Interviewer: The target is a type II toxin-antitoxin system VapC family toxin from Saccharibacillus brassicae.

Target sequence: MGRNFIFGRSGILIRPYQKDAGGVGLNYLFDTNAAIELSKVYKEPYENEVQSLFGKLLVQGSLVFYSVITQAEFLSGKSKVNNIDFVNYFELEEAEEFLSVTPIIAKTAGNLRDKLSTMDQPIKIKMPDALILATAITHDLVLVTADADFRFSKILGVETFIFKPAAGIEGI

Starting binder: SLPEQWEELSKEADEFLEAAKVEPSDQELTDAENLVKRMKDAVDEYEDSEDPEDEYIVMLLKILIFILQLAIKVWKEKKAAERQ

A model of the two together, with the target as the first chain:
Amino acid sequence: MGRNFIFGRSGILIRPYQKDAGGVGLNYLFDTNAAIELSKVYKEPYENEVQSLFGKLLVQGSLVFYSVITQAEFLSGKSKVNNIDFVNYFELEEAEEFLSVTPIIAKTAGNLRDKLSTMDQPIKIKMPDALILATAITHDLVLVTADADFRFSKILGVETFIFKPAAGIEGI
Amino acid sequence: SLPEQWEELSKEADEFLEAAKVEPSDQELTDAENLVKRMKDAVDEYEDSEDPEDEYIVMLLKILIFILQLAIKVWKEKKAAERQ
Repeated sequence: MGRNFIFGRSGILIRPYQKDAGGVGLNYLFDTNAAIELSKVYKEPYENEVQSLFGKLLVQGSLVFYSVITQAEFLSGKSKVNNIDFVNYFELEEAEEFLSVTPIIAKTAGNLRDKLSTMDQPIKIKMPDALILATAITHDLVLVTADADFRFSKILGVETFIFKPAAGIEGI
Repeated sequence: SLPEQWEELSKEADEFLEAAKVEPSDQELTDAENLVKRMKDAVDEYEDSEDPEDEYIVMLLKILIFILQLAIKVWKEKKAAERQ
């Protein structure tokens, strides 16, 4: 019987939850701007860069995750989101795709901020960004972001997919 | 009941997404499009339900419809390009 409220049981929404499926090898962490971009609905047929990426990830069997930081930031701007279904989705309390900030992730974030701040050419980042990077490191994820300044993350061993939000495309 | 429909619909979605990892047949793509229609019909039937389980499943179906349409579009475009 399918009365289980545990999100992700079938693995459909963050296809696939089968960690041992042995797919194409890369999994992804969408930041807040990537999540917003994915959620967008347009008056005319249009597919933005993040939606195109997500479709390709589905068919290649790559997993997409979000930090609980992204969950909080998405909901903080929910009045500007034109897809109520994604707002309701990000309200979920228990879903495997929403990665918690664990003590290990918190320690990693603190240590990487310290490492970046003590370089010969120091890099200062905000704590939410450090937590996102620490999540990507801990879970071996490619960071999807609209912020080109994240190119430095390669120093930390984090690959990025940097997109440009769709501009001038009329939403509903 | 909607929980029973959800079990069937989600299983069919899993089967399509598994086939999509390699290459779905033209029939599997057509079946996936019909699956989306059946999901939309279930949403329409239950969207005013006050049962919390139905509300949860309706939300899941709406997100799944959105996601499945992205995957279907990827393969329809790939197959169209191969046929020229």

Designer: All structures here, and all verdicts on whether an edit helps binding, are computed rather than measured.

Interviewer: What does Ala20Gly/Ile63Lys/Lys73Gly do to the binder?

Designer: The modelled interface deteriorates sharply. In binder helix 3, Ile63 lay against the target's Leu13, Asp85, Phe86 and Tyr89. Lysine keeps only Tyr89 of these, reaching target Ala95 and Glu97 as the binder shifts. Gly73 loses a salt bridge to target Glu47. A charge probably suits the largely hydrophobic site at 63 poorly, though the edits aren't separated.

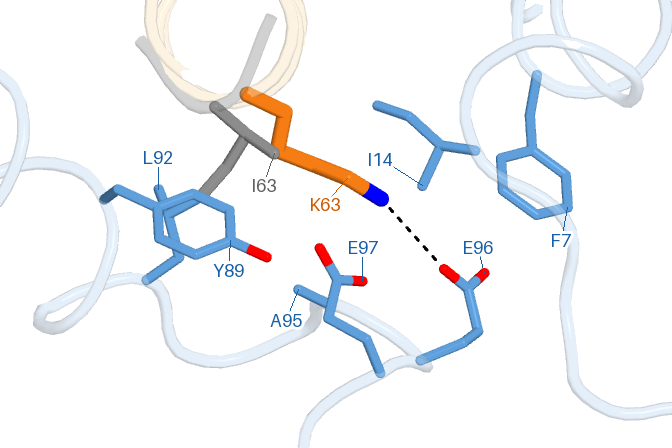
Ile63Lys near target Tyr89, Ala95 and Glu97, with the old binder laid onto the new pose, the old side chain gray, the new orange and target residues blue. These views use one predicted model apiece and draw its polar contacts as dashes; the text counts only contacts that most of the models share.

Interviewer: And Leu29Ile/Phe66Leu/Ile67Phe?

Designer: Predicted binding is stronger, making this the best design so far. Binder Ile67 touched the target's Leu13, Phe54 and Leu58; in a shifted pose, phenylalanine meets Ile12, Leu38, Phe54 and Phe86. Leu66 keeps target Phe86 but gives up Leu38, and position 29 has no lasting contact. An aromatic ring plausibly suits this greasy patch, but the credit belongs to the set.

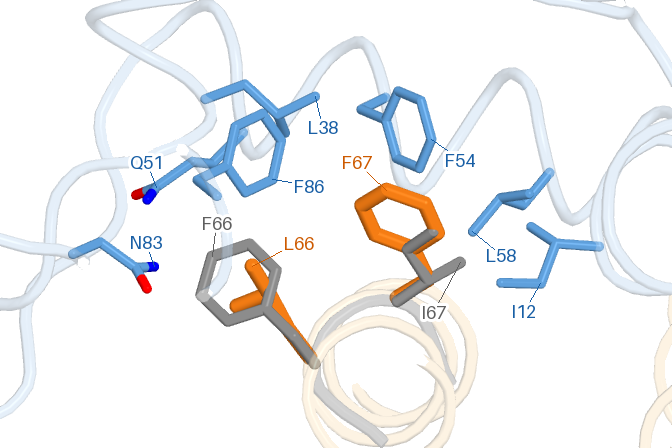
Ile67Phe and Phe66Leu among target Ile12, Leu38, Phe54 and Phe86.

Interviewer: Building on that, what about Ala20Arg/Lys21Gln/Met59Val?

Designer: It scores about level, so it isn't kept. In binder helix 1, positions 20 and 21 lose their contacts with target Val59, including a backbone hydrogen bond. Met59 lay on target Tyr89 and Leu92, while the shorter valine meets Asn88 in a shifted pose. Those contacts seem to have some slack.

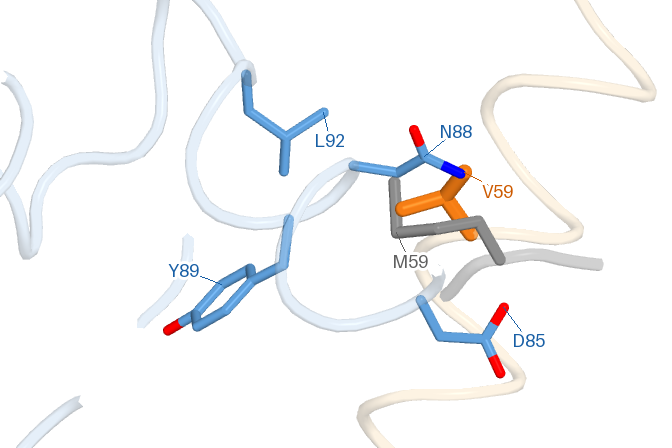
Met59Val with target Asn88, Tyr89 and Leu92.

Interviewer: How does Tyr56Arg/Met59Arg/Leu66Lys fare?

Designer: The predicted effect is strongly negative. The old side chains covered the target's Leu92, Tyr89 and Phe86, and the mutant cannot be placed reliably, so its contacts are unknown. Putting positive charges against so much nonpolar surface is a likely cause.

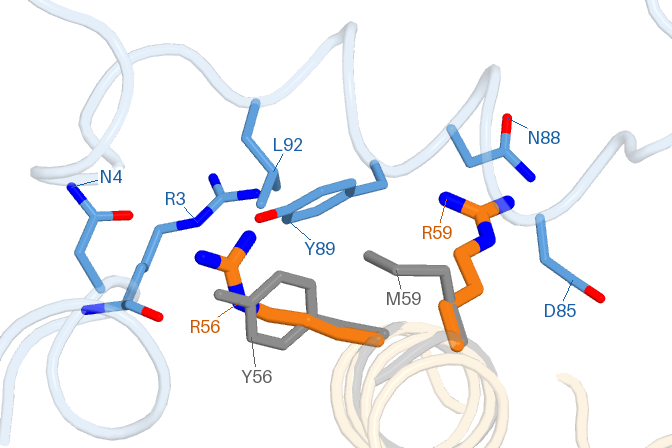
Tyr56Arg and Met59Arg, laid onto the earlier design's pose, near target Tyr89 and Leu92.

Interviewer: What about Tyr56Lys alone?

Designer: The modelled interface improves, and this becomes the best design so far. Lysine rests on target Leu92, as tyrosine did. Binder Met59 gains target Asp85 and Asn88, while binder Leu66 loses target Phe86. The gain belongs to this edit, but the contacts don't clearly explain it.

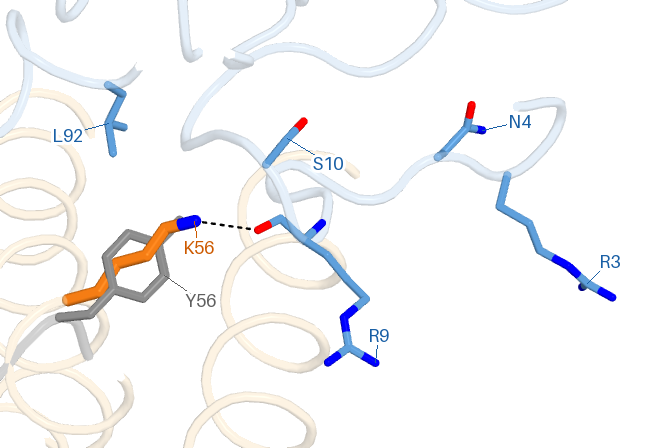
Tyr56Lys near target Arg9, Ser10 and Leu92.

Interviewer: What comes of Leu60Val/Ile63Ser/Leu70Ile?

Designer: This mutant scores far below the best design so far, with no dependable pose. Binder Leu60 only grazed target Leu92, but Ile63 sat on the target's Asp85, Phe86 and Tyr89, and Leu70 on its Glu47, Gln51 and Phe54. Small, polar serine presumably leaves the aromatic rings uncovered, and isoleucine's branching near the backbone may fit differently at 70.

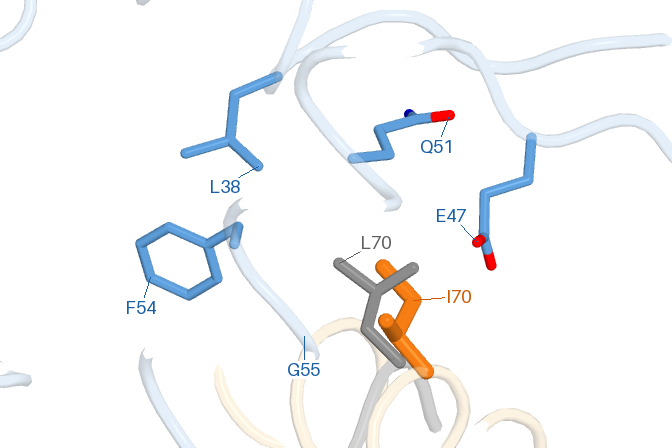
Leu70Ile, laid onto the earlier design's pose, near target Glu47, Gln51 and Phe54.

Interviewer: And Lys56Gln?

Designer: Predicted binding is essentially unchanged, and lysine stays. Glutamine only brushes target Leu92, where lysine made fuller contact. That suggests neither this contact nor a positive charge is essential at 56.

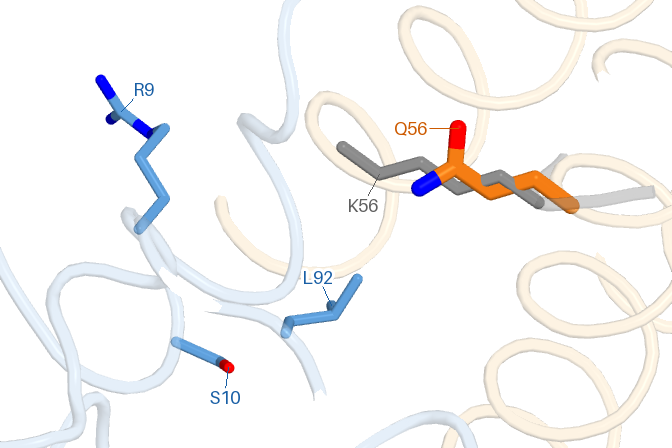
Lys56Gln beside target Arg9, Ser10 and Leu92.

Interviewer: What is the verdict on Ala13Glu/Lys56Leu/Phe67Trp?

Designer: It is predicted to diminish binding. Binder Glu13 gains a salt bridge to target Arg15, while Leu56 hardly reaches target Leu92. Tryptophan at 67 keeps target Phe54 but trades Leu38 and Phe86 for Leu58 and Tyr89, and the binder moves. The larger ring may not fit where phenylalanine did, although the other edits could contribute.

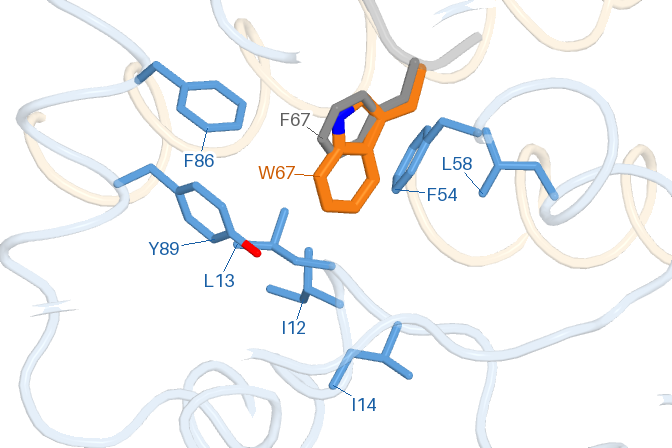
Phe67Trp with target Phe54, Leu58, Phe86 and Tyr89.

Interviewer: How about Glu55Lys/Ile63Met/Gln69Pro?

Designer: The predicted effect is positive, so this is now the best design so far. Met63 keeps isoleucine's contacts with target Asp85, Phe86 and Tyr89 and adds Ile12, while binder Leu66 regains target Phe86. A longer, flexible hydrophobic chain may fill the site better. Positions 55 and 69 make no stable target contact, yet they could matter too, and proline usually strains a helix.

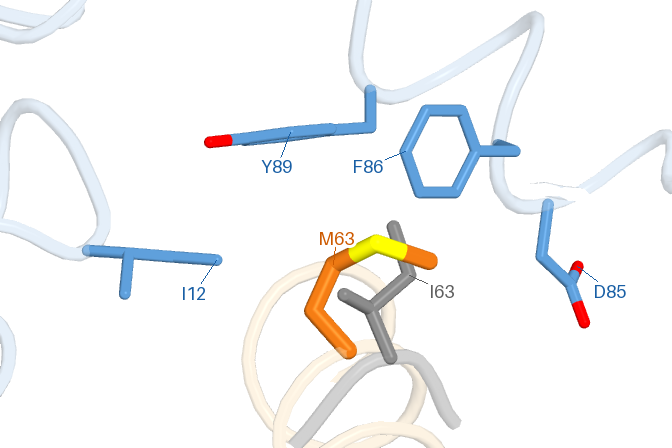
Ile63Met among target Ile12, Asp85, Phe86 and Tyr89.

Interviewer: From there, what does Lys56Tyr/Lys62His/Lys73Arg do?

Designer: The predicted effect is about neutral, and the lysines remain. In the best design so far, binder Lys56 hydrogen-bonds to the backbone of target Arg9; tyrosine instead lies on target Arg3 and Leu92 in a shifted pose. His62 replaces a salt bridge to target Asp85 with a hydrogen bond, and Arg73 preserves the bridge to target Glu47. Both acids keep a partner, which may explain the tolerance.

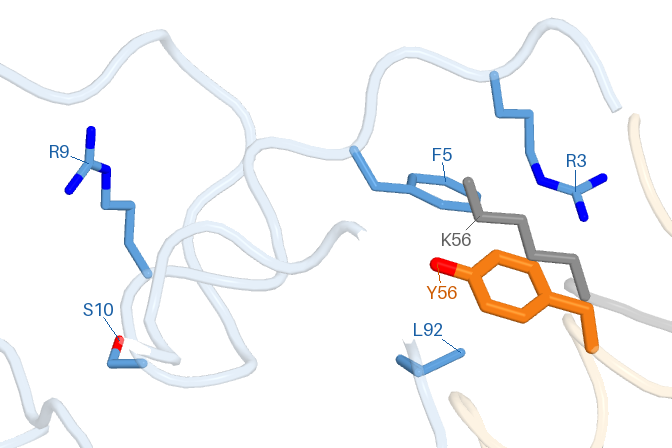
Lys56Tyr near target Arg3, Arg9 and Leu92.

Interviewer: What happens with Ala71Ile?

Designer: Predicted binding is much weaker. Alanine sat against target Leu58. Isoleucine touches both Leu58 and Val59, but the pose shifts and binder Trp6 loses target Phe7. I infer that there is little room against this target helix, so extra bulk displaces the binder even while adding a contact.

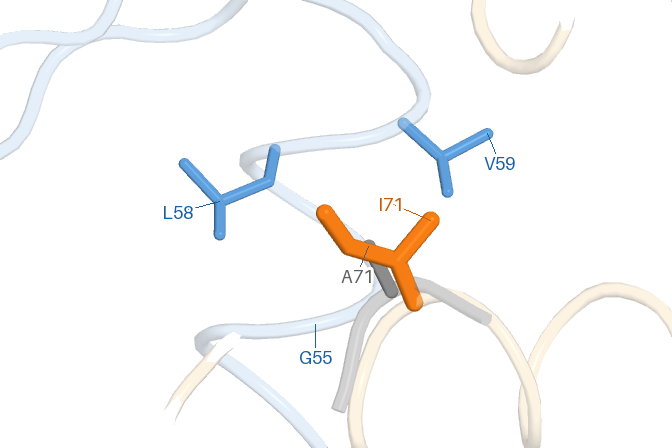
Ala71Ile against target Gly55, Leu58 and Val59.

Interviewer: And Ala13Trp/Ala20Tyr/Leu64Ile?

Designer: The modelled interface deteriorates badly. Binder positions 13 and 64 have no persistent target contact before or after, while Tyr20 presses on target Val59, which alanine only skimmed. The binder shifts, its Met63 losing target Ile12 and Asp85, and its Lys73 no longer resting against target Glu47. Bulk in helix 1 may disturb how helix 3 sits, but no single edit can be blamed.

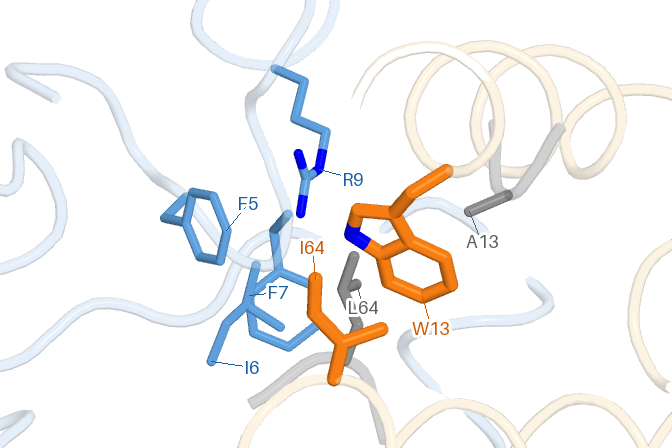
Ala13Trp and Leu64Ile near target Phe5, Ile6, Phe7 and Arg9.

Interviewer: What about Glu7Ser?

Designer: It scores about even with the best design so far and isn't carried forward. The pose moves, but neither side chain at this helix 1 position holds on to the target, consistent with a position outside the interface.

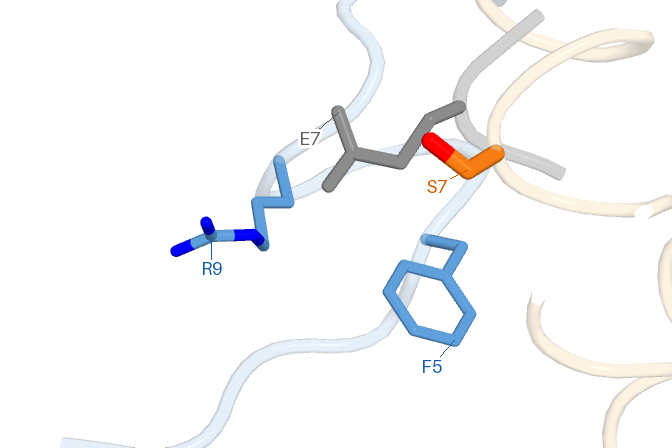
Glu7Ser with target Phe5 and Arg9.

Interviewer: How does Lys21Gln/Phe67Val/Leu70Glu turn out?

Designer: It is predicted to diminish binding severely, and no trustworthy pose emerges. Binder Lys21 touched target Gln60, close to the like charge of target Arg3. Phe67 and Leu70 both covered target Phe54. Valine probably leaves a hollow there, while glutamate would bring a negative charge beside that ring and target Glu47.

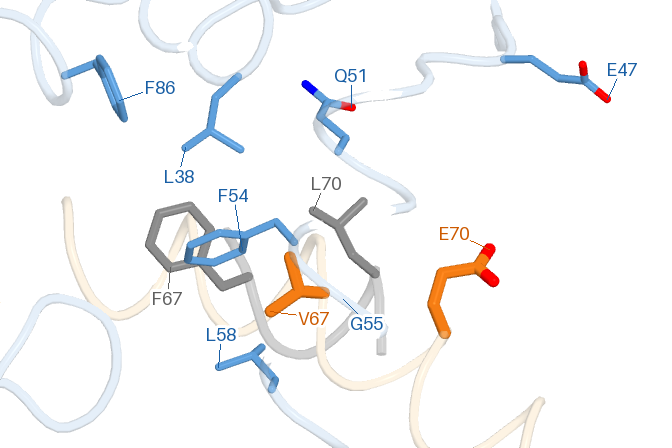
Phe67Val and Leu70Glu with target Leu38, Glu47, Phe54 and Phe86.

Interviewer: And Ala13Ser/Leu17Phe/Phe67Leu?

Designer: Predicted binding is far weaker. Binder position 13 stays clear of the target, and Phe17 touches target Leu58 as leucine did. Leu67 keeps target Leu38 and Phe54 but loses Ile12 and Phe86 as the pose shifts. Hydrophobicity alone may be insufficient at 67, though the larger residue at 17 could also cost something.

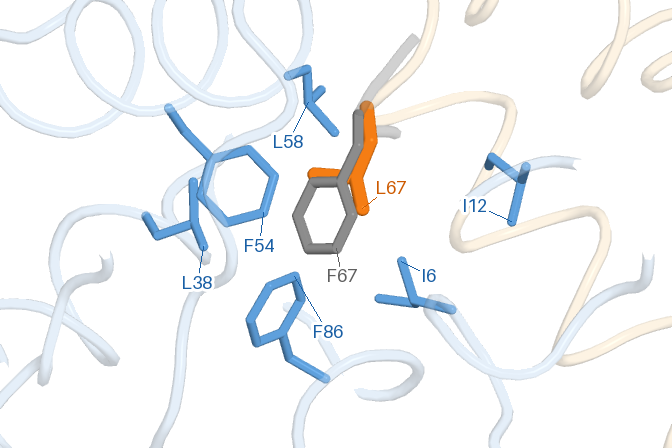
Phe67Leu among target Ile12, Leu38, Phe54 and Phe86.

Interviewer: What does Ser10Thr/Leu70Ala/Ala71Ile give?

Designer: A large negative predicted effect. The binder docks differently: position 10 moves from target Phe5 to Pro16, position 70 leaves target Glu47, Gln51 and Phe54 for Tyr46, and position 71 loses target Leu58. Ala71Ile was already costly alone, so this doesn't establish how much shortening Leu70 matters.

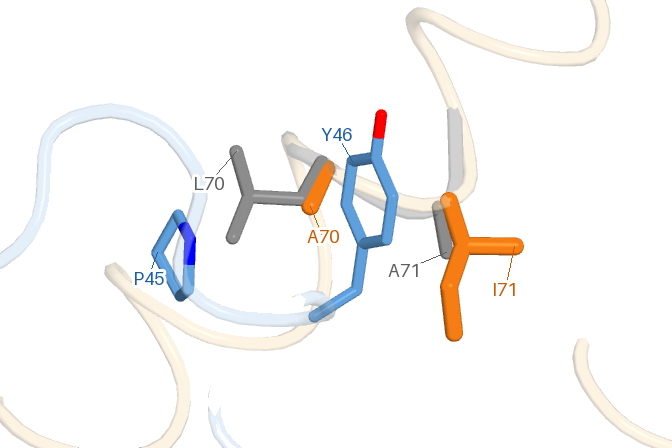
Leu70Ala and Ala71Ile near target Pro45 and Tyr46, with the old binder laid onto the new pose.

Interviewer: And Lys56Arg?

Designer: Predicted binding holds about steady, so lysine is retained. Arginine keeps the hydrogen bond to the backbone of target Arg9 and adds one to that of Ser10. Binder Asp14 and Glu18 also gain salt bridges to target Arg15. These bring no clear benefit, perhaps because exposed polar groups are already well served by water.

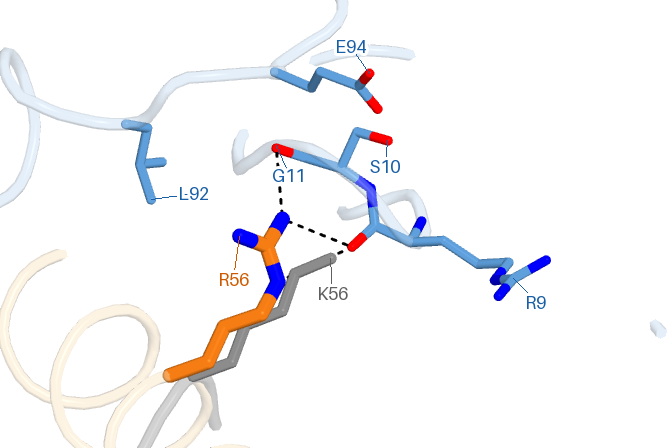
Lys56Arg beside target Arg9, Ser10 and Gly11.

Interviewer: Which design is best overall?

Designer: The one carrying Leu29Ile/Glu55Lys/Tyr56Lys/Ile63Met/Phe66Leu/Ile67Phe/Gln69Pro. It scores far above the start, with a confidently modelled interface.

Its sequence: SLPEQWEELSKEADEFLEAAKVEPSDQEITDAENLVKRMKDAVDEYEDSEDPEDKKIVMLLKMLILFLPLAIKVWKEKKAAERQ

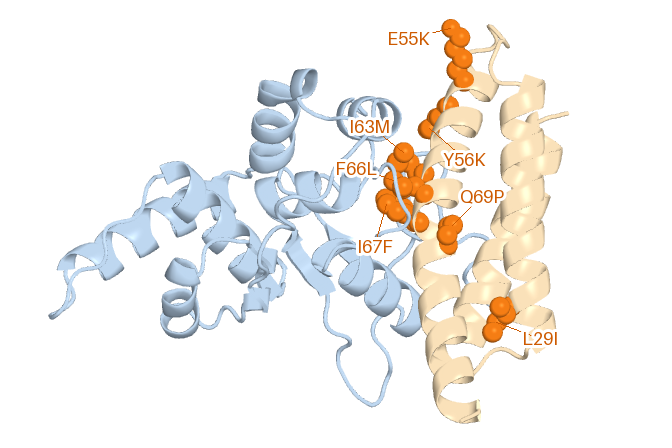
The whole final complex, target pale blue and binder pale orange, with side chains that differ from the start as orange spheres.

Interviewer: So what does this target want from a binder?

Designer: The predictions favor a closely fitted hydrophobic face on binder helix 3. That means flexible methionine at 63 against target Ile12, Phe86 and Tyr89, phenylalanine at 67 against target Ile12, Leu38, Phe54 and Phe86, and leucines at 66 and 70 on target Phe86 and Phe54. Those preferences come from combined edits. Better isolated is the preference for small alanine over isoleucine at 71, facing target Leu58.

Around that core, the predictions favor keeping polar partners at 62 and 73 for target Asp85 and Glu47. Lysine, glutamine and arginine all serve at 56, and helix 1 adds contacts with target Phe5, Phe7 and Leu58. The things to avoid are charged or small polar residues in the core, a smaller or larger side chain at 67, and bulk at 71. Extra salt bridges at the edge do not reliably boost predicted binding.